# Side-chain swaps in an antibody Fv modelled against FbpA

The starting design is an antibody Fv, made of heavy and light variable domains, with no reliably predicted position on its target, the Fur-regulated basic protein FbpA of Lysinibacillus alkalisoli. All structures and binding changes described here come from computation, not from laboratory measurement.

Target sequence: MAMRQRILTLLDQYAYDETTVSDTLDRLDNSSESLLIKRYQYLRNLVDQQHVSKKPVQMAATPSGQLKFLL

Starting design: VH: DVQLVESGGGLVQPGGSRKLSCAASGFNVNYVAIHWVRQAPEMGLEWVAYISAILAEIYYGDTVKGRFTISRDNPKNTLFLQMTSLRSEDTAMYYCARDSRIRIGPKQPMEYWGQGTSVTVSS VL: NIMLTQSPSSLAVSAGERVTMSCKSTQSLLYDEVDINLLAWYQQKPGQSPKLLIYWASNRASGVPDRFTGSGSGTDFTLTINSVQPEDLAVYYCHQNYSGHTFGGGTKLEIK

This is the structural model for those sequences.
């Protein structure tokens, strides 16, 4: 699953606190694609709060209200 | 709190093998990258290997690639360095070290270090 | 492969003096995605394990005295000790983790 792998890569790329890591891992098994996208954005926002990101994740709502990446 | 304890060093003959242990406490070994770093007598520090946290990706320094194998036993919260085809140049104090979690950010420094275990390769 | 060259290889100073030591990289250590230089400084006192002093070029690790200052960017980095103390007797190593992992050769600081 593409979003699952992106989340795992992000957890390895940035040193999140242990609670954030454990909570994220617990969500991976039974979460929908839209929930995984929200989790990814949450993790990216934590990095952005610490640093200026040169390639921020951009998201938009679809007509159904689902969040999707802007490319 | 965070503690790393190396063991398994000692005297070994050239061409021999040795398995080092790094016992961790105060954190989960699978949530943070852990490194092996060595220091030959009266010499500088040399990075040896590491295993990444979640993806468990393994990287080796050029001088040990193909001879050393890093592994992790999550139930025992312990990291290992299996050394084979040992040479006199491998004589060193071997440290394990854990990445920092001071700040969310990329490519952390090594904040916590063990006291080391000595390996002597001599005939 | 990224090489780090530290200078001087050794020096001796009196307590209270200002010390500056250099670490030069063969490649830029600037990690553009978050604008961080991936350079750390470690202190190793005689008979002890290395201790993290400075991370990401200029951030002091927890418990590191204010007299230790890291600076520089790209390929040129400096560790400064403002008013050296007797307990600063150590070898100081820089380290990069931009690509692979490399330590510099160290700078040995002695106190007269």
């Amino acid at each position: 699953m593409a979003m699952r792998q992106r989340i795992l890569t992000l957890l390895d790329q940035y040193a999140y606190d242990e609670t954030t890591v454990s909570d994220t891992l617990d969500r991976l098994d039974n979460s929908s694609e839209s929930l995984l996208i929200k989790r990814y954005q949450y993790l990216r926002n934590l990095v952005d709060q610490q640093h200026v990101s040169k390639k921020p994740v951009q998201m938009a709502a679809t007509p159904s209200g689902q969040l999707k990446f802007l490319l | 709190d965070v503690q790393l304890v190396e063991s398994g060093g000692g005297l070994v003959q050239p061409g021999g093998s040795r398995k080092l242990s790094c016992a961790a406490s105060g954190f989960n070994v699978n949530y943070v990258a852990i490194h092996w770093v060595r220091q030959a007598p009266e010499m500088g520090l040399e990075w040896v290997a590491y295993i990444s946290a979640i993806l468990a990706e393994i990287y080796y320094g050029d001088t040990v690639k193909g001879r050393f194998t890093i592994s992790r036993d999550n139930p025992k919260n312990t990291l290992f360095l299996q050394m084979t085809s040992l040479r006199s140049e491998d004589t060193a104090m071997y440290y394990c070290a854990r990445d920092s979690r001071i700040r969310i950010g990329p490519k952390q420094p090594m904040e916590y270090w063990g006291q080391g275990t000595s390996v002597t390769v001599s005939s | 492969n990224i090489m780090l060259t530290q200078s001087p290889s050794s020096l001796a100073v009196s307590a209270g003096e200002r010390v500056t030591m250099s670490c030069k990289s063969t490649q830029s250590l600037l990690y553009d995605e978050v604008d961080i230089n991936l350079l750390a400084w470690y202190q190793q006192k005689p008979g002890q394990s290395p201790k993290l002093l400075i991370y990401w070029a200029s951030n002091r690790a927890s418990g590191v005295p204010d007299r230790f200052t890291g600076s520089g960017s790209g390929t040129d980095f400096t560790l400064t000790i403002n008013s050296v103390q007797p307990e600063d007797l150590a070898v100081y190593y820089c380290h990069q983790n931009y690509s692979g992992h490399t330590f510099g050769g160290g700078t040995k600081l002695e106190i007269k």

Residues are numbered sequentially along each chain, not by an antibody numbering scheme, and those labelled heavy or light belong to the binder. Each variant is compared with the parent sequence, meaning the best design up to that point.

## 1. Heavy Ala56 to His and light Trp56 to His

Swapping heavy Ala56 to His in CDR-H2 and light Trp56 to His in CDR-L2 leaves predicted binding about the same. Neither histidine finds a consistent partner on the target, and the starting design remains the parent sequence.

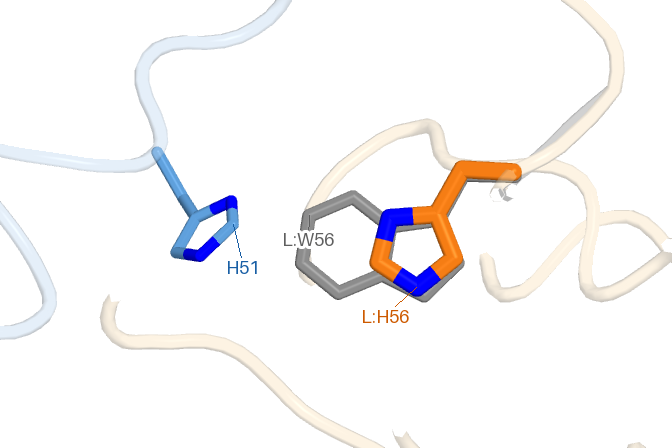
Light Trp56 to His near target His51, with the old side chain gray, the new one orange and the target residue blue. These views use one predicted model apiece and draw its polar contacts as dashes; some don't hold up in repeat predictions, and the text doesn't count them.

## 2. Heavy Ala56 to Gly

Heavy Ala56 to Gly makes no appreciable difference to the score. Removing the methyl group allows CDR-H2 more backbone freedom, but the binder's placement stays uncertain and the swap is dropped.

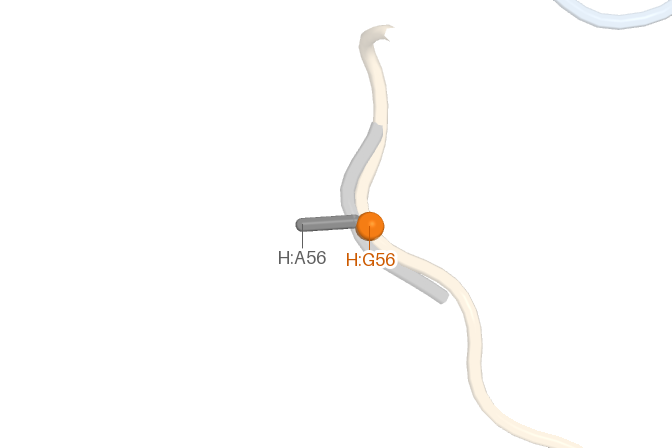
Heavy Ala56 to Gly, with no target residue near enough to draw.

## 3. Heavy Leu55 to Tyr and heavy Arg101 to His

Together, heavy Leu55 to Tyr and heavy Arg101 to His are predicted to impair binding. The first adds aromatic bulk to CDR-H2, and the second removes a long, positive side chain from CDR-H3. Neither design docks convincingly, so contacts cannot explain the decline. Both swaps are discarded.

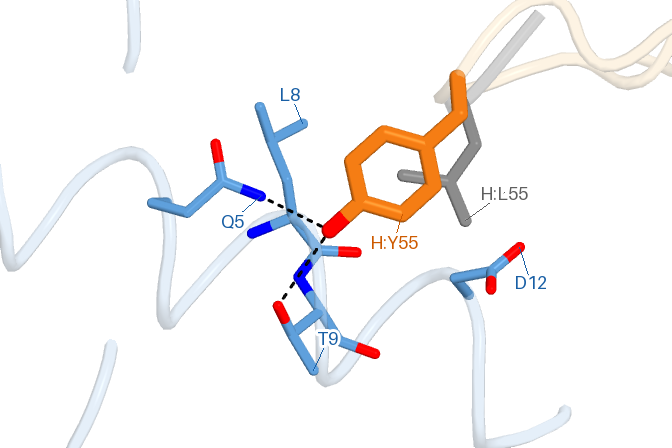
Heavy Leu55 to Tyr near target Gln5, Leu8, Thr9 and Asp12, with the old binder overlaid on the new pose.

## 4. Light Asp32 to Glu

With light Asp32 to Glu in CDR-L1, the variant scores about level with the parent sequence. The longer side chain keeps its negative charge and makes no persistent contact with the target. Aspartate stays.

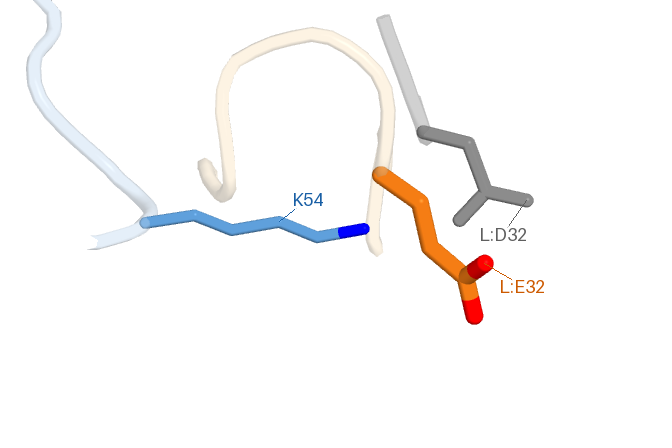
Light Asp32 to Glu beside target Lys54.

## 5. Heavy Ile34 to Thr and heavy Ala53 to Ser

Heavy Ile34 to Thr in CDR-H1, combined with heavy Ala53 to Ser in CDR-H2, is predicted to improve binding. The binder now takes a defined position, in which heavy Ser53 hydrogen-bonds to target Asp12 through both its backbone and its hydroxyl. A hydroxyl is a good donor for a carboxylate, and alanine has none to offer. Heavy Thr34 does not steadily touch the target but could influence loop shape, so the gain belongs to the pair. This variant becomes the parent sequence.

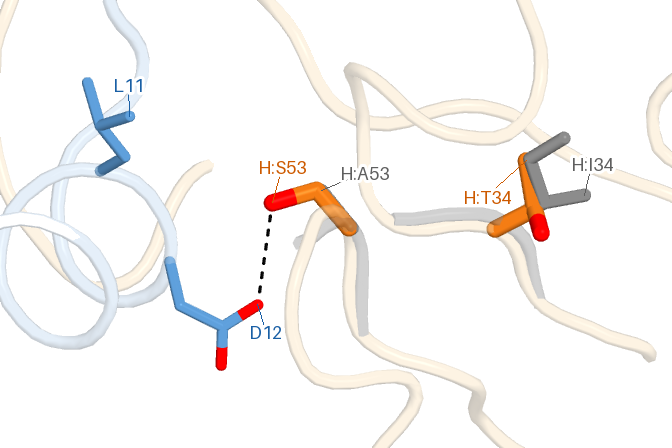
Heavy Ala53 to Ser and Ile34 to Thr with target Leu11 and Asp12, the old binder overlaid on the new pose.

## 6. Heavy Ile54 to Val and heavy Glu57 to Lys

The variant carrying heavy Ile54 to Val and heavy Glu57 to Lys, both in CDR-H2, is far superior by the score. Heavy Glu57 places a negative charge close to target Asp12, whereas lysine only grazes that residue. This suggests relief of repulsion more than a new salt bridge.

Heavy Val54 keeps the isoleucine's contacts with target Leu11 and Asp12, including the backbone hydrogen bond to Asp12, and also meets target Leu8 and Leu25. Heavy Leu55 now rests against target Leu8 too. Charge relief and a closer hydrophobic fit may both contribute, and both swaps are carried forward.

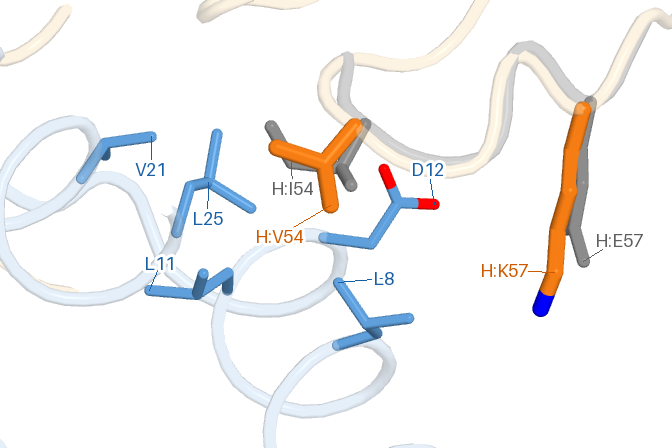
Heavy Ile54 to Val and Glu57 to Lys among target Leu8, Leu11, Asp12, Val21 and Leu25.

## 7. Heavy Tyr31 to Lys and heavy Val54 to Thr

With heavy Tyr31 to Lys in CDR-H1 and heavy Val54 to Thr, the Fv is predicted to bind far more weakly. In the parent sequence, the tyrosine lies along a target helix at Glu18, Val21, Ser22 and Leu25, while the valine sits against the target's leucines. The variant loses its defined position altogether. Both swaps bring polar groups to a substantially hydrophobic surface, a plausible cause, although their effects cannot be separated. Neither is kept.

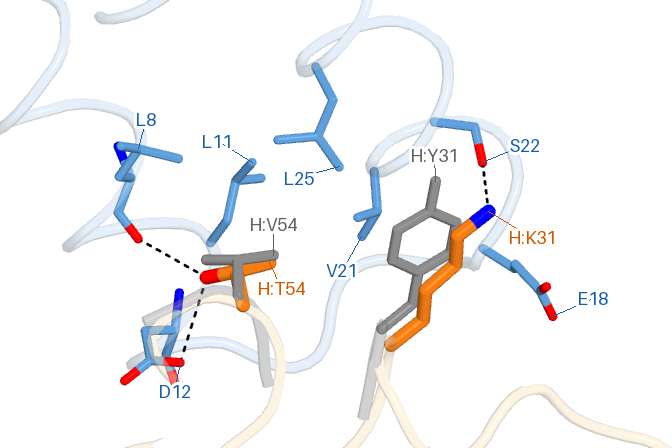
Heavy Tyr31 to Lys and Val54 to Thr with target Leu8, Leu11, Asp12, Glu18, Val21, Ser22 and Leu25.

## 8. Light Val34 to Ile

Predicted binding is essentially unchanged by light Val34 to Ile in CDR-L1. Either side chain leans against target His51, and the extra carbon reaches no new partner. The parent sequence retains valine.

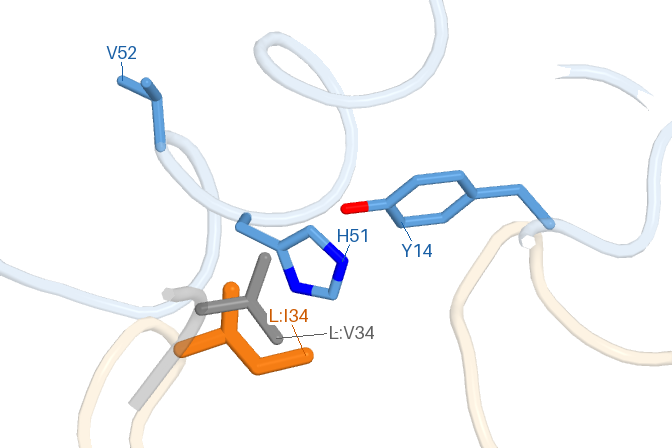
Light Val34 to Ile near target Tyr14, His51 and Val52.

## 9. Heavy Tyr31 to Ser

On its own, heavy Tyr31 to Ser is inferior by the score. Serine hydrogen-bonds to target Glu18 but gives up the ring's packing across Glu18, Val21, Ser22 and Leu25. Broad coverage of this helix appears to be worth more than the new polar contact, so tyrosine stays.

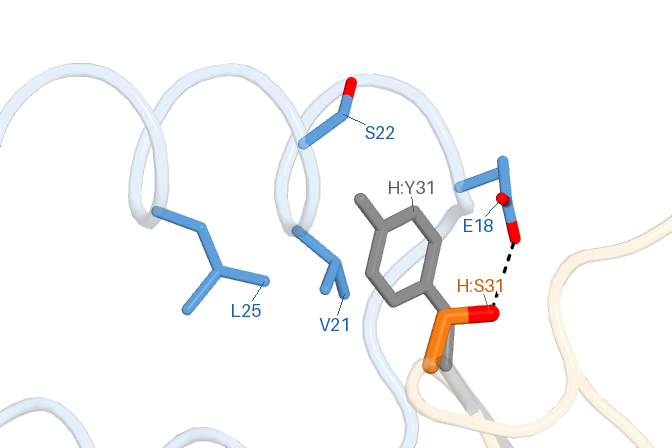
Heavy Tyr31 to Ser against target Glu18, Val21, Ser22 and Leu25.

## 10. Heavy Gly105 to Leu

Swapping heavy Gly105 to Leu in CDR-H3 gives a variant predicted to bind more tightly. Glycine's main-chain hydrogen bond with target Ala15 gives way to leucine packing against target Phe69. The surroundings shift as well: heavy Ile104 gains contact with target Tyr14 and light Tyr31 with target Phe69, while target His51 loses a backbone hydrogen bond from heavy Ile104 and its contact with light Trp56. Covering the target's aromatic rings seems to outweigh these losses. Leucine joins the parent sequence.

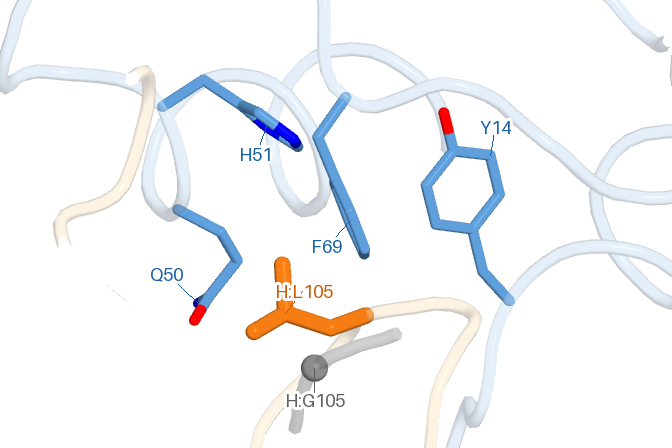
Heavy Gly105 to Leu with target Tyr14, Gln50, His51 and Phe69, the old binder overlaid on the new pose.

## 11. Heavy Pro106 to Ser and light Tyr98 to Phe

Heavy Pro106 to Ser in CDR-H3 and light Tyr98 to Phe in CDR-L3 are together neutral by the score. Serine keeps proline's contacts with target Gln13 and Tyr14, but not those with Met59 and Phe69. Light Tyr31 also parts from target Phe69, and light position 98 loses a faint contact with target Gln66. The contacts do not explain why these losses cost so little. The parent sequence stands.

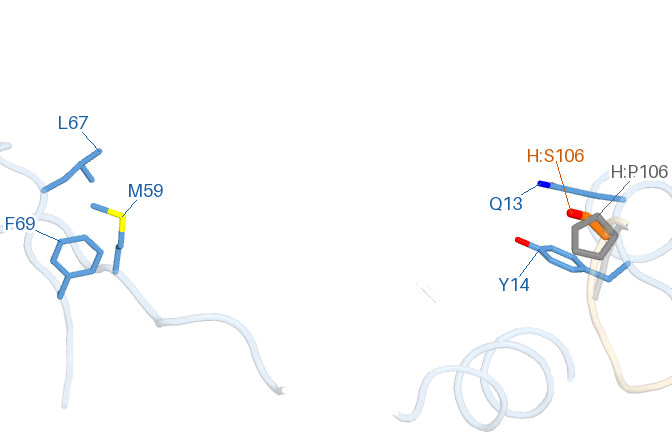
Heavy Pro106 to Ser among target Gln13, Tyr14, Met59, Leu67 and Phe69.

## 12. Heavy Arg101 to Asn and light Asp32 to Glu

Pairing heavy Arg101 to Asn with light Asp32 to Glu is predicted to impair binding severely. The arginine hydrogen-bonds to the backbone of target Tyr16 and lies against the acidic Asp17 and Glu18, while light Asp32 only brushes target Lys54. The variant can no longer be placed reliably and is discarded. Loss of arginine's reach and charge is the likelier cause, since the light swap alone is neutral in variant 4, though that comparison involves an earlier, poorly docked parent sequence.

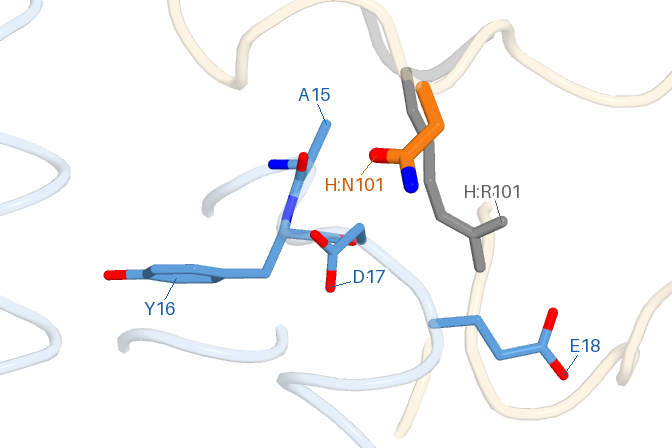
Heavy Arg101 to Asn near target Ala15, Tyr16, Asp17 and Glu18, with the variant overlaid on the earlier pose.

## 13. Heavy Ser53 to Ala and heavy Arg101 to Phe

The variant with heavy Ser53 to Ala and heavy Arg101 to Phe is predicted to bind more weakly. Alanine retains the backbone hydrogen bond to target Asp12 but lacks the hydroxyl's bonds to Asp12 and the Leu11 backbone. Phenylalanine settles against target Ala15 and Tyr16, without arginine's hydrogen bond or its contacts with the acidic pair. Elsewhere, heavy Val54 regains target Leu25 and light Tyr31 loses target Phe69. Missing polar interactions at either swapped site could account for the decline, and neither swap is adopted.

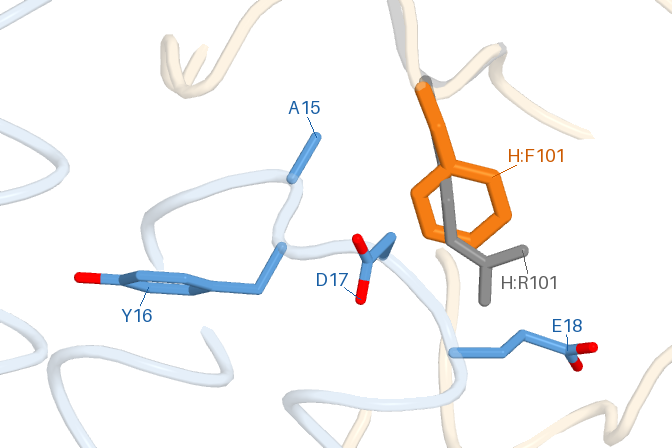
Heavy Arg101 to Phe beside target Ala15, Tyr16, Asp17 and Glu18.

## 14. Light Tyr31 to Phe and light Leu38 to Ile

The score hardly moves with light Tyr31 to Phe and light Leu38 to Ile, both in CDR-L1. Phenylalanine loses the tyrosine's hydrogen bond to the target Lys68 backbone and its packing against Lys68 and Phe69. Light position 38 has no lasting contact in either form, and heavy Val54 picks up target Leu25. This light-chain edge of the interface appears dispensable, but the swaps bring no gain and are left out.

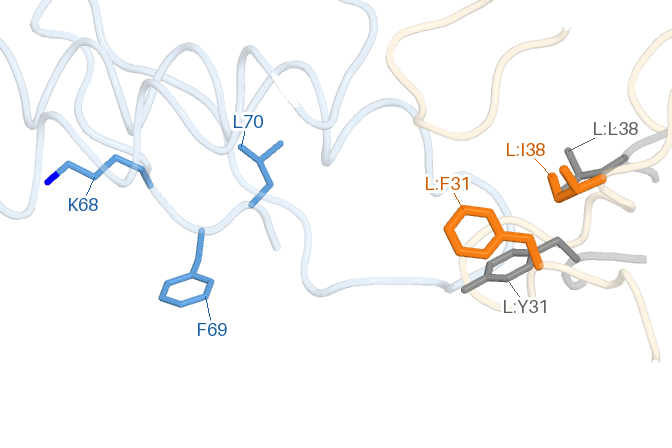
Light Tyr31 to Phe and Leu38 to Ile with target Lys68, Phe69 and Leu70.

## 15. Light Glu33 to Gly and light Gly100 to Tyr

Light Glu33 to Gly in CDR-L1, with light Gly100 to Tyr in CDR-L3, has little effect on predicted binding. Glutamate's contacts with target Phe69 and Leu71 are replaced by glancing ones with Lys54 and Val57. Neither residue at light position 100 engages the target consistently. The light chain again seems tolerant, and the parent sequence is unchanged.

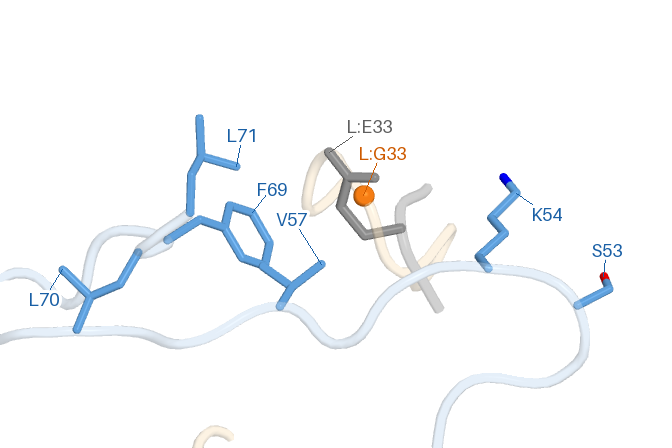
Light Glu33 to Gly near target Lys54, Val57, Phe69 and Leu71.

## 16. Heavy Ala56 to Gly and light Tyr98 to Leu

A variant combining heavy Ala56 to Gly and light Tyr98 to Leu is predicted to bind about as well as the parent sequence. Heavy position 56 skims target Asp12 either way, and the leucine drops a marginal contact with target Gln66. Heavy Asn28 loses its backbone hydrogen bond to target Glu18, and light Tyr31 leaves target Phe69, with no evident penalty. Neither swap is retained.

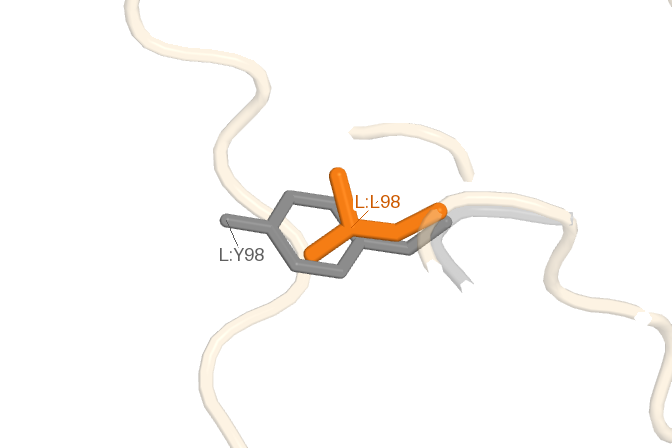
Light Tyr98 to Leu, with no target residue near enough to draw.

## The final design and what the predictions favor

The best design is variant 10, which is far superior to the start by the score and has a confidently predicted interface. It carries heavy Ile34 to Thr, Ala53 to Ser, Ile54 to Val, Glu57 to Lys and Gly105 to Leu, with the light chain unaltered.

Final design: VH: DVQLVESGGGLVQPGGSRKLSCAASGFNVNYVATHWVRQAPEMGLEWVAYISSVLAKIYYGDTVKGRFTISRDNPKNTLFLQMTSLRSEDTAMYYCARDSRIRILPKQPMEYWGQGTSVTVSS VL: NIMLTQSPSSLAVSAGERVTMSCKSTQSLLYDEVDINLLAWYQQKPGQSPKLLIYWASNRASGVPDRFTGSGSGTDFTLTINSVQPEDLAVYYCHQNYSGHTFGGGTKLEIK

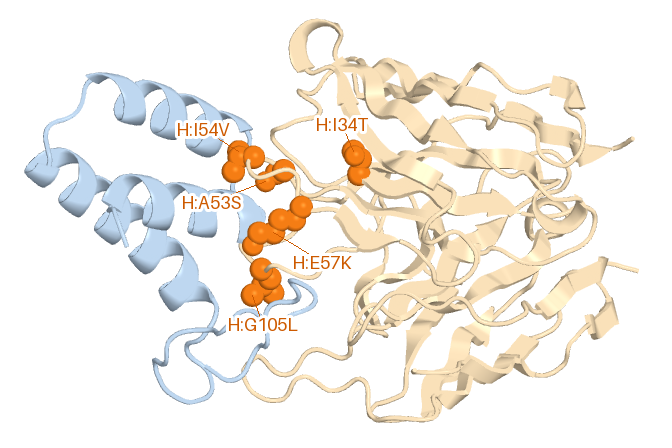
The final complex, with the target pale blue, the binder pale orange and side chains that differ from the start as orange spheres.

The predictions favor an interface carried by the heavy chain. Around target Asp12, they favor hydrogen-bond donors, supplied by the hydroxyls of heavy Ser52 and Ser53 and the backbone of heavy residues 53 to 55. Beside these, nonpolar heavy Val54 and Leu55 cover the target's leucine patch, and the large ring of heavy Tyr31 spans the helix from target Glu18 to Leu25. In CDR-H3, the long, positive Arg101 suits target Tyr16 through Glu18, while hydrophobic heavy Ile104 and Leu105 meet the surface around target Tyr14 and Phe69.

Single swaps support tyrosine over serine at heavy 31 and leucine over glycine at heavy 105. Paired swaps argue, less directly, against an acid at heavy 57, a polar residue at heavy 54, removing the hydroxyl at heavy 53, or replacing heavy Arg101. Heavy 56, heavy 106 and the tested light-chain positions appear to tolerate change, but offer no predicted gain with the residues tried.